# Designing a minibinder against a DUF3016 protein

The target is a DUF3016 domain-containing protein from Piscinibacter.

Target sequence: MNRIARQAGIGLLSAAALVAAQAGTVEVSYDPATAWADAGDTPGERTAAVESLAAALRALGPRLPGQDAVLRVQLLDVDLAGTLLPVGPTGKSMRVVRGGADWPRVRLSYTLSEGGRELRRGEEQLSDMAYLRNPNPAEPADPLLREKRLLTDWFEQRIVGAKAAP

Starting minibinder sequence: EYIEVYLKEDDYQFVVSIDDESVSFWLFDKNGKLIFSLPFFKKDDPKELEAYLELNLIILEKNLSKEDAKAFIDFIKKEANQ

Here is the predicted structure of the unmutated complex.
């Protein structure tokens, strides 16, 4: 009863917008106690990085095909591109992107549902060993662009592309 | 032969990219908004590389000690030359 009344005020986000009723939803979770392979130098930086990747995934909701589609993703591990040097030449931490064995990697699990019915589930270990093929000055504005691209490419190929099979 | 370097401070982030053709410095605020960007193209005038690095040293010294800023610039200079 009380939960229903509070949800009616918030639940209009999912139902009250008649046009938005066709928008899909990407829900992202992760265990805050995860020992990430490399998500930054301090706990605050690691949380900010992982949450930024989660937000990028959540923003893909409108691109989900199907009525009332829900993609639930759990981030299991993150290894950011480059090498974290905790004490660089300035005495402060520094991230160096050079190539070699420093490509970005993300491990995740997911379920895809439509109308409450599970259509698919899986676990993925994503990586891009060729991540330096197209360096772009605009990319430094978002230090996580390569990881976001990795996630977006996965979404397009495995979630959207699988439904649009030729 | 390609390198990007990210040095994060409380209020700013410095990013340097180096490839075979250029050196570029970017300065971003704490929200990721670009404040300043200036590329240096290695083919244009090798003598101007030193002036370019000196400009960026001055910018770094606003947030780091002179010793630390010089250490970072010396690191970038070493990477830019080979």
């Amino acid at each position: 009863m009380n939960r229903i009344a509070r949800q009616a005020g918030i639940g209009l986000l999912s139902a009250a917008a008649l046009v938005a009723a066709q928008a899909g939803t990407v829900e992202v979770s992760y265990d805050p106690a995860t020992a990430w392979a490399d998500a930054g130098d301090t706990p605050g930086e690691r949380t900010a990085a992982v949450e930024s990747l989660a937000a990028a995934l959540r923003a893909l909701g409108p691109r989900l095909p199907g009525q009332d589609a829900v993609l639930r993703v759990q981030l299991l591990d993150v290894d950011l591109a480059g090498t974290l040097l905790p004490v660089g030449p300035t005495g402060k931490s520094m991230r160096v992107v050079r190539g070699g064995a420093d490509w970005p990697r993300v491990r995740l699990s997911y379920t895809l549902s439509e109308g409450g019915r599970e259509l698919r589930r899986g676990e993925e270990q994503l990586s891009d060993m060729a991540y330096l093929r197209n360096p772009n000055p605009a990319e430094p504005a978002d230090p996580l662009l390569r990881e976001k691209r990795l996630l977006t490419d996965w979404f397009e190929q495995r979630i959207v592309g699988a439904k649009a099979a030729p | 032969e390609y390198i990007e370097v990210y040095l994060k401070e409380d209020d700013y982030q410095f990013v340097v990219s180096i490839d075979d053709e250029s050196v570029s410095f970017w300065l971003f605020d704490k929200n990721g908004k670009l404040i300043f960007s200036l590329p240096f193209f290695k083919k244009d005038d090798p003598k101007e590389l030193e002036a370019y690095l000196e400009l960026n040293l001055i910018i770094l010294e606003k947030n780091l000690s002179k010793e630390d800023a010089k250490a970072f610039i010396d690191f970038i200079k070493k990477e830019a030359n080979q």

Every structure here, and every gain, loss or lack of change in affinity, is computed rather than measured.

## The binder's sheet and second helix

Round 1 combines V15E and L64I, and predicted affinity falls sharply. In the starting design, binder Val15 in the second strand rests on target Pro140, while binder Leu64, in a loop, grazes target Lys92. The variant has no reliable bound structure to inspect. A carboxylate may be poorly suited to a nonpolar proline ring, but the two mutations cannot be separated, and the starting design remains the incumbent.

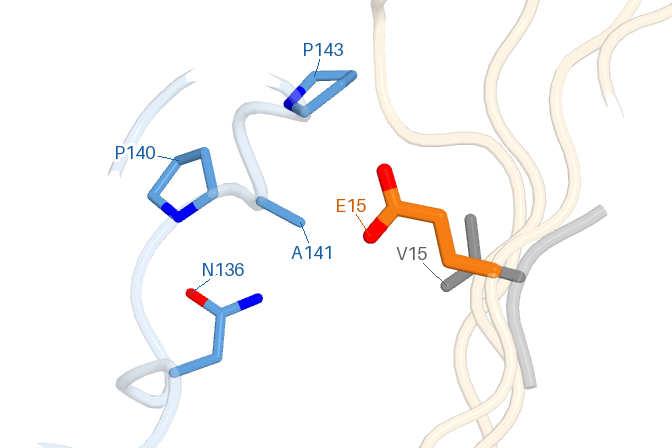
V15E near target Asn136, Pro140, Ala141 and Pro143, with the old side chain gray, the new one orange and target residues blue. Here and below, any dashes link polar atoms that lie close in one sampled model; the description keeps to bonds found in a majority of the models.

Round 2 pairs F28L with D68E and is expected to enhance affinity. In the binder's third strand, Leu28 keeps the phenylalanine's contact with target Ala141 but gives up Pro140. In its second helix, Glu68 still lies against target Thr90 and now also packs on Lys92, forming a salt bridge with it. Glutamate's extra methylene plausibly supplies the reach, although either mutation could account for the gain. Both enter the incumbent.

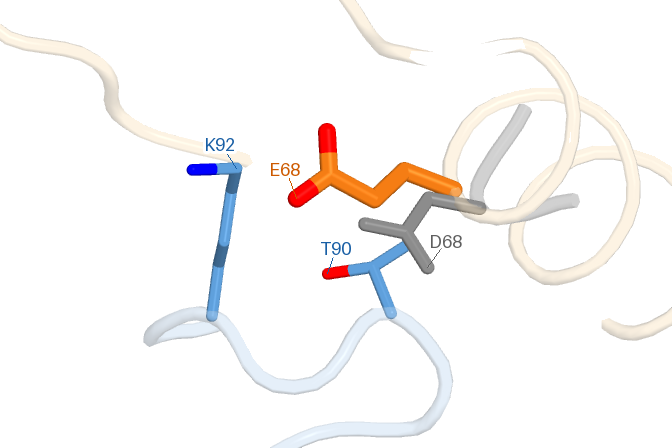
D68E beside target Thr90 and Lys92.

In round 3, V5I leaves predicted affinity essentially unchanged. Valine and isoleucine both pack against target Met94 from this position in the binder's first strand. Both are branched, hydrophobic and well suited to a strand, and the added carbon finds no new partner. Val5 stays.

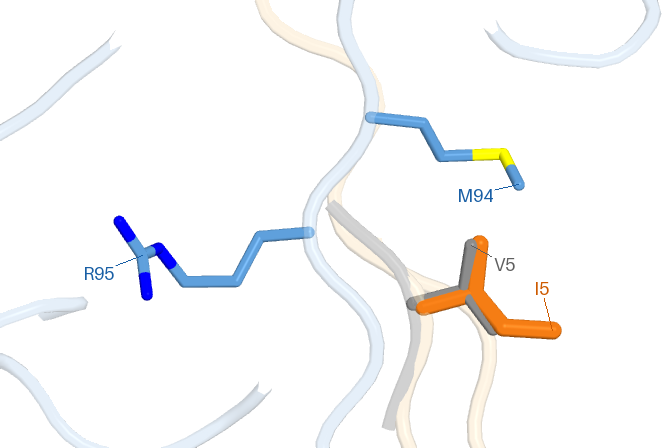
V5I beside target Met94 and Arg95.

Round 4 introduces L7Q and A71Y, which together are strongly disfavored by the calculation. In the incumbent, binder Leu7 in the first strand brushes target Thr90, Lys92 and Ser93, and binder Ala71 in the second helix sits against Thr90. The variant cannot be placed on the target with confidence. Tyrosine may be too large for the space, or glutamine too polar to replace leucine. Neither is kept.

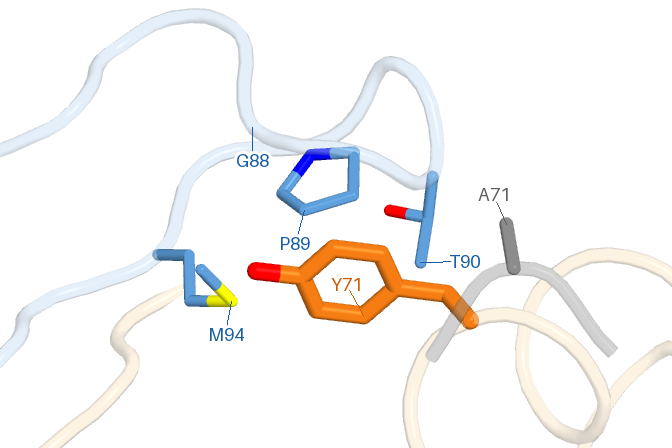
A71Y laid onto the incumbent's pose, with target Gly88, Pro89, Thr90 and Met94.

With I3W and F72Y in round 5, predicted binding is much weaker. Binder Ile3 in the first strand touches target Val96 and Arg98, whereas tryptophan retains only Arg98. Binder Tyr72 in the second helix meets target Thr90 and Met94 just as phenylalanine does. Elsewhere, binder Tyr2 loses target Leu132, and binder Glu68 stops packing on target Lys92. The bulky indole may disturb the fit, though the added hydroxyl could also be costly. Both mutations are discarded.

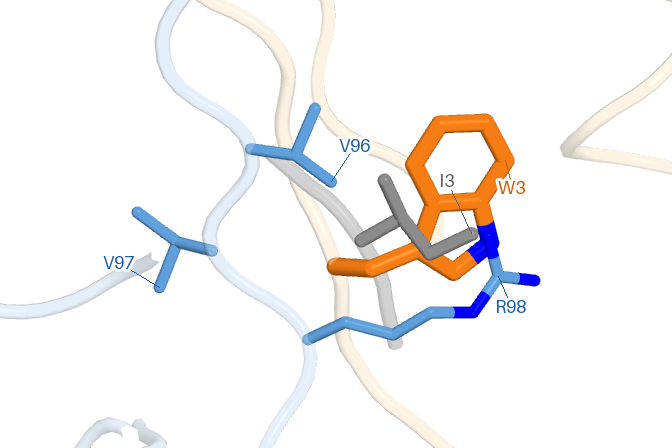
I3W beside target Val96, Val97 and Arg98.

## Around the target's proline-rich loop

Round 6 tests W26F, with no appreciable effect on predicted affinity. Binder Trp26 in the third strand has no persistent target contact in the incumbent's current model, and phenylalanine packs against target Glu139. Either aromatic ring appears acceptable here, and Trp26 is retained.

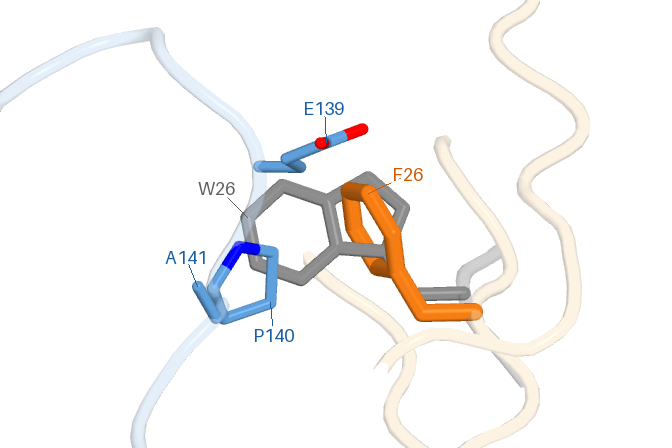
W26F near target Glu139, Pro140 and Ala141.

Round 7 brings Y2M and E9W, and predicted binding is about as strong as before. Both positions lie in binder loops. Met2 gives up the tyrosine's packing on target Leu132 and Pro135 and only skims Val97 and Arg98. Trp9 lies against target Lys92 but cannot form the glutamate's salt bridge. Binder Val5 gains target Val96, and binder Leu7 gains target Lys92 and Met94, while binder Glu4, Glu68 and Phe72 lose some packing. These shifts may offset one another, and the incumbent stands.

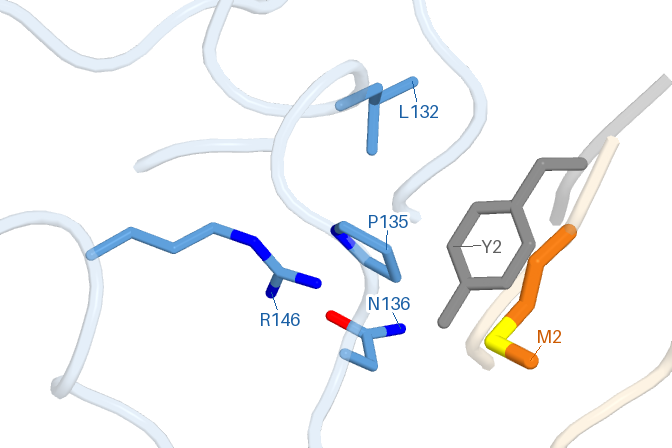
Y2M with target Leu132, Pro135, Asn136 and Arg146.

The calculation is indifferent to V15I in round 8. Binder Val15 now makes only glancing contact with target Ala141, and isoleucine makes similarly faint contact with Pro140. A slightly larger hydrophobic group seems to be tolerated without adding useful packing, so valine remains.

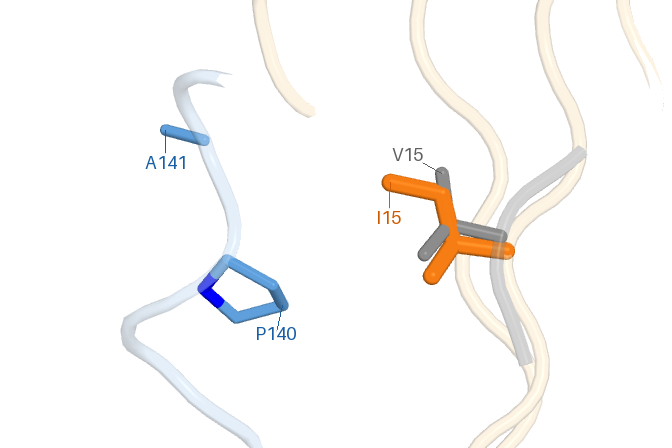
V15I near target Pro140 and Ala141.

In round 9, S17K and A71G are made together, and predicted affinity rises. Binder Ser17 in the second strand has no lasting target contact, but lysine hydrogen-bonds to the backbone of target Pro137 and packs on Ala141. Its long chain can cover a nonpolar surface while delivering an amino group to a backbone carbonyl. Binder Gly71 loses the alanine's contact with target Thr90 and just brushes Val87.

The surrounding contacts also shift. Binder Leu7 settles against target Lys92 and Met94, and binder Phe75 exchanges target Pro89 for Leu85. Binder Glu4 and Phe72 stop packing on target Val97 and Thr90, respectively. The lysine's new contacts and a resettling of the helix are both plausible causes, and both mutations are carried forward.

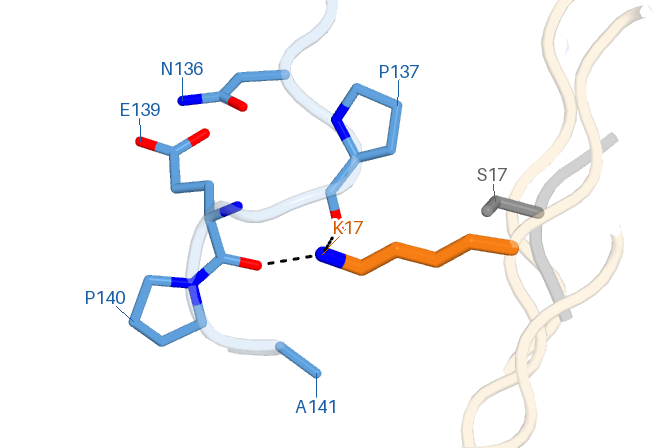
S17K with target Asn136, Pro137, Glu139, Pro140 and Ala141.

Round 10 makes D20N, and predicted affinity holds steady. Neither side chain at this binder loop position engages the target consistently, which may be why removing the charge matters little. Binder Tyr2 gains target Pro137, while binder Glu1 loses its salt bridge to target Arg98. Asp20 is kept.

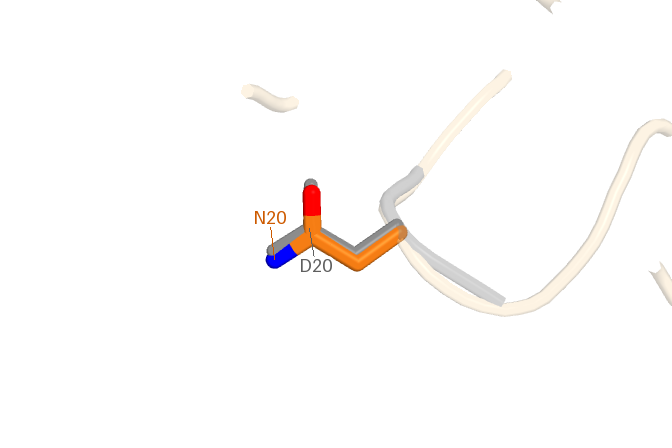
D20N, with no target residue close enough to be drawn.

## The target surface from Leu85 to Arg98

E1D, in round 11, is neutral in the calculation. Binder Glu1 forms a salt bridge with target Arg98, whereas the shorter aspartate has no steady partner. An ion pair at an exposed chain end probably contributes little. The incumbent is unchanged.

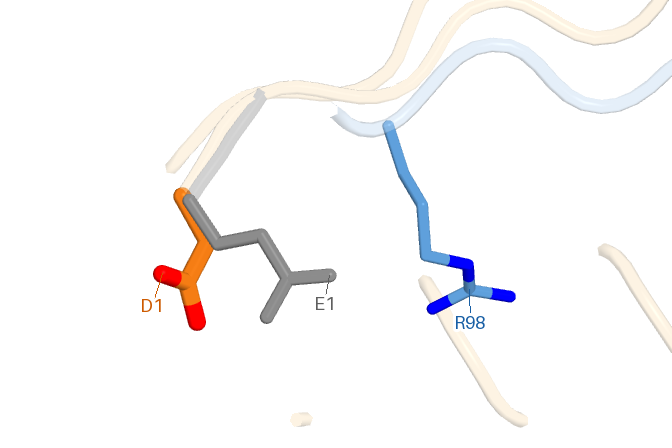
E1D near target Arg98.

Round 12 makes the single mutation L7W, which is expected to reduce affinity greatly. Binder Leu7 packs on target Lys92 and Met94, but tryptophan keeps only Met94. Binder Leu64 and Glu68 also lose their packing on Lys92, and binder Phe72 loses Met94. New contacts from binder Tyr2 and Ser24 to target Pro137, and from binder Ile3 to target Val96, do not compensate. The large ring probably displaces its neighbors from a closely fitted patch, and leucine stays.

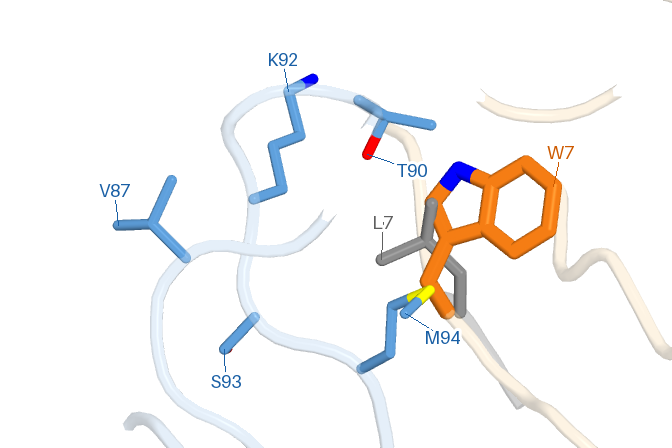
L7W among target Val87, Thr90, Lys92, Ser93 and Met94.

Predicted binding is weaker in round 13, which combines F75W and E79K in the binder's second helix. Phe75 covers target Leu85, Met94 and Val96, while tryptophan keeps Met94 and trades the others for Pro89. Lys79 replaces a salt bridge to target Arg98 with a positive charge close to that arginine. Binder Leu7 also loses target Met94. Poorer hydrophobic packing and charge repulsion could each contribute, and neither mutation is adopted.

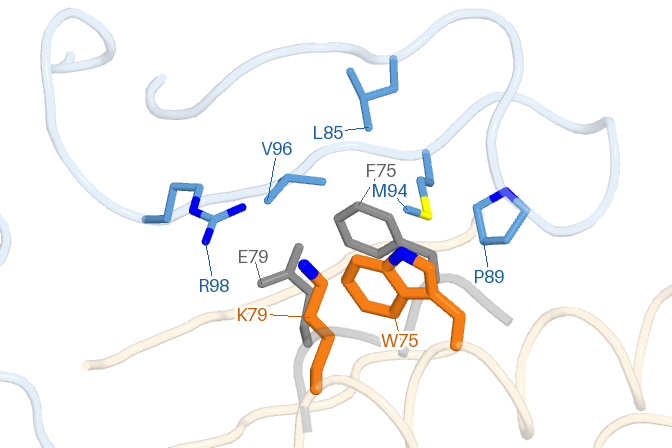
F75W and E79K with target Leu85, Pro89, Met94, Val96 and Arg98.

Round 14 joins L7A with E67D, and predicted affinity falls. Binder Ala7 lacks the leucine's contacts with target Lys92 and Met94. In the second helix, binder Asp67 packs on target Pro89, which the glutamate only grazes, and binder Trp26 gains target Ala138. Lost packing at position 7 is the likelier explanation, although aspartate is also a poorer helix former. The incumbent stands.

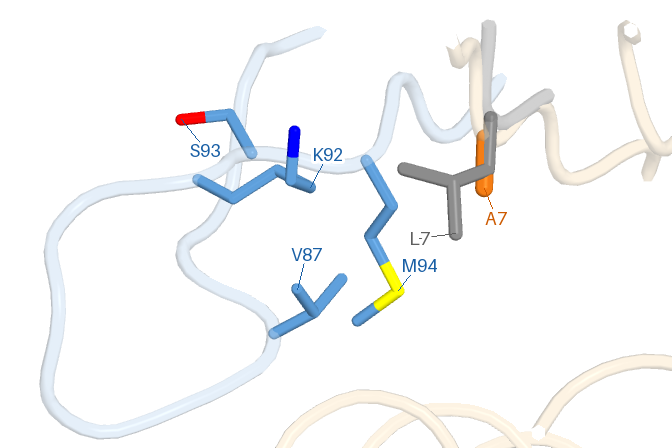
L7A near target Val87, Lys92, Ser93 and Met94.

## The hydrophobic patch and the binder's strands

Round 15 returns to V5I in the updated incumbent, and predicted affinity again hardly moves. This time binder Ile5 reaches target Val96 as well as Met94. An additional contact does not necessarily bring a predicted gain, and Val5 is retained.

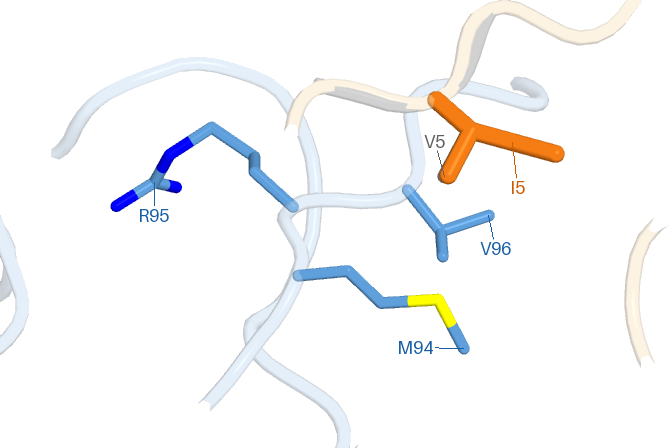
V5I beside target Met94, Arg95 and Val96.

In round 16, F72M makes little difference to predicted binding. Methionine packs on target Met94 from the binder's helix, as phenylalanine does. The position appears to accept a flexible hydrophobic chain in place of a ring, but Phe72 stays.

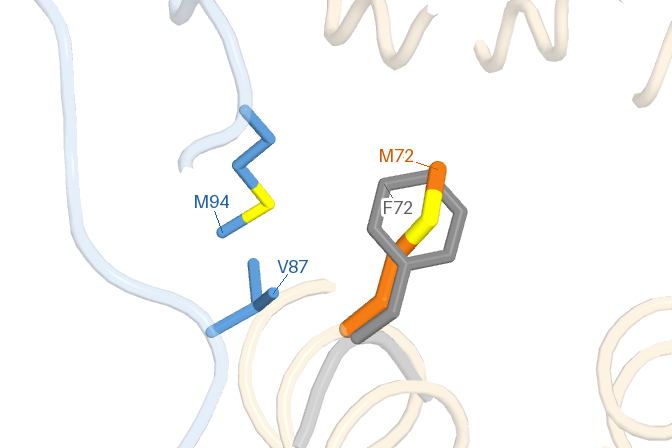
F72M beside target Val87 and Met94.

Round 17 tests D19A, which is favored by the calculation. Binder Asp19 in the second strand has no stable target contact, whereas alanine packs on target Pro137. Binder Tyr2 gains Pro137 too, while binder Tyr6 gains packing on target Arg95 and binder Phe72 on target Val87. A methyl group probably suits the proline ring better than a carboxylate, which is costly to strip of water. The mutation joins the incumbent.

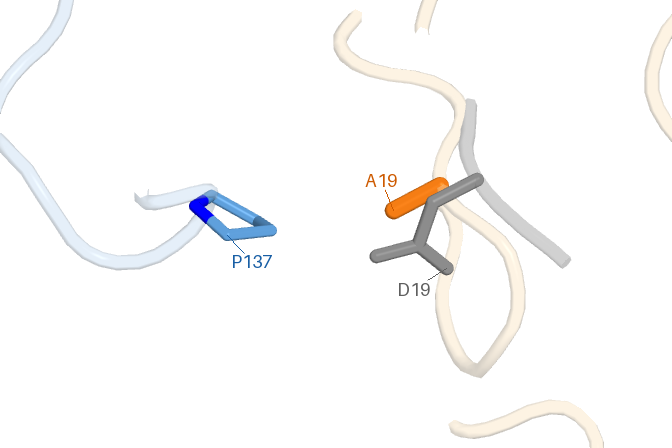
D19A beside target Pro137.

## What the target asks of a binder

The best design carries S17K, D19A, F28L, D68E and A71G, and its predicted binding is much stronger than that of the starting design.

Final sequence: EYIEVYLKEDDYQFVVKIADESVSFWLLDKNGKLIFSLPFFKKDDPKELEAYLELNLIILEKNLSKEEAKGFIDFIKKEANQ

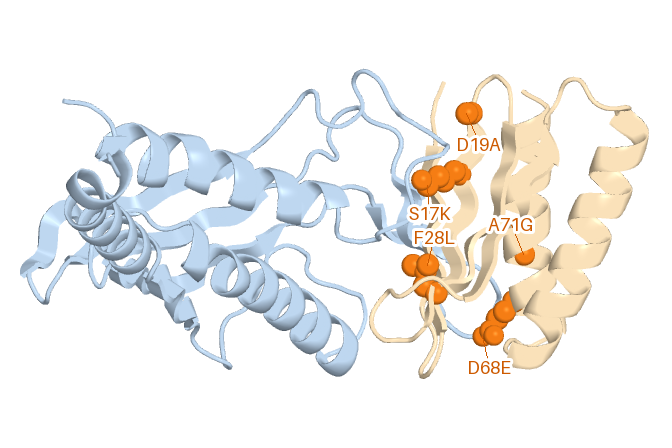
The final complex, with the target pale blue, the binder pale orange and side chains that differ from the start shown as orange spheres.

The predictions favor a binder that pairs a strand with the target's, as binder Glu4 and Tyr6 do through backbone hydrogen bonds to target Val97 and Arg95. Beside this pairing, hydrophobic binder side chains converge on target Met94: valine or isoleucine at 5, leucine at 7, phenylalanine or methionine at 72, and phenylalanine at 75, which also covers target Leu85 and Val96.

Along the target's proline-rich loop, the calculations favor alanine at binder position 19, against target Pro137. Lysine at 17, bonding to the loop's backbone, and leucine at 28, on target Ala141 and Pro143, each arrive in a favored pair of mutations, as do glycine at 71 and glutamate at 68. Acidic binder residues meet the target's basic ones, with Glu4 at Arg146, Glu68 at Lys92 and Glu79 at Arg98, although the salt bridges from Glu1 and Glu9 appear dispensable.

The clearest thing to avoid, by these predictions, is tryptophan at binder position 7. Results from paired mutations also counsel caution with alanine or glutamine there, larger rings at 3, 71 and 75, a negative charge at 15, and a positive charge facing target Arg98.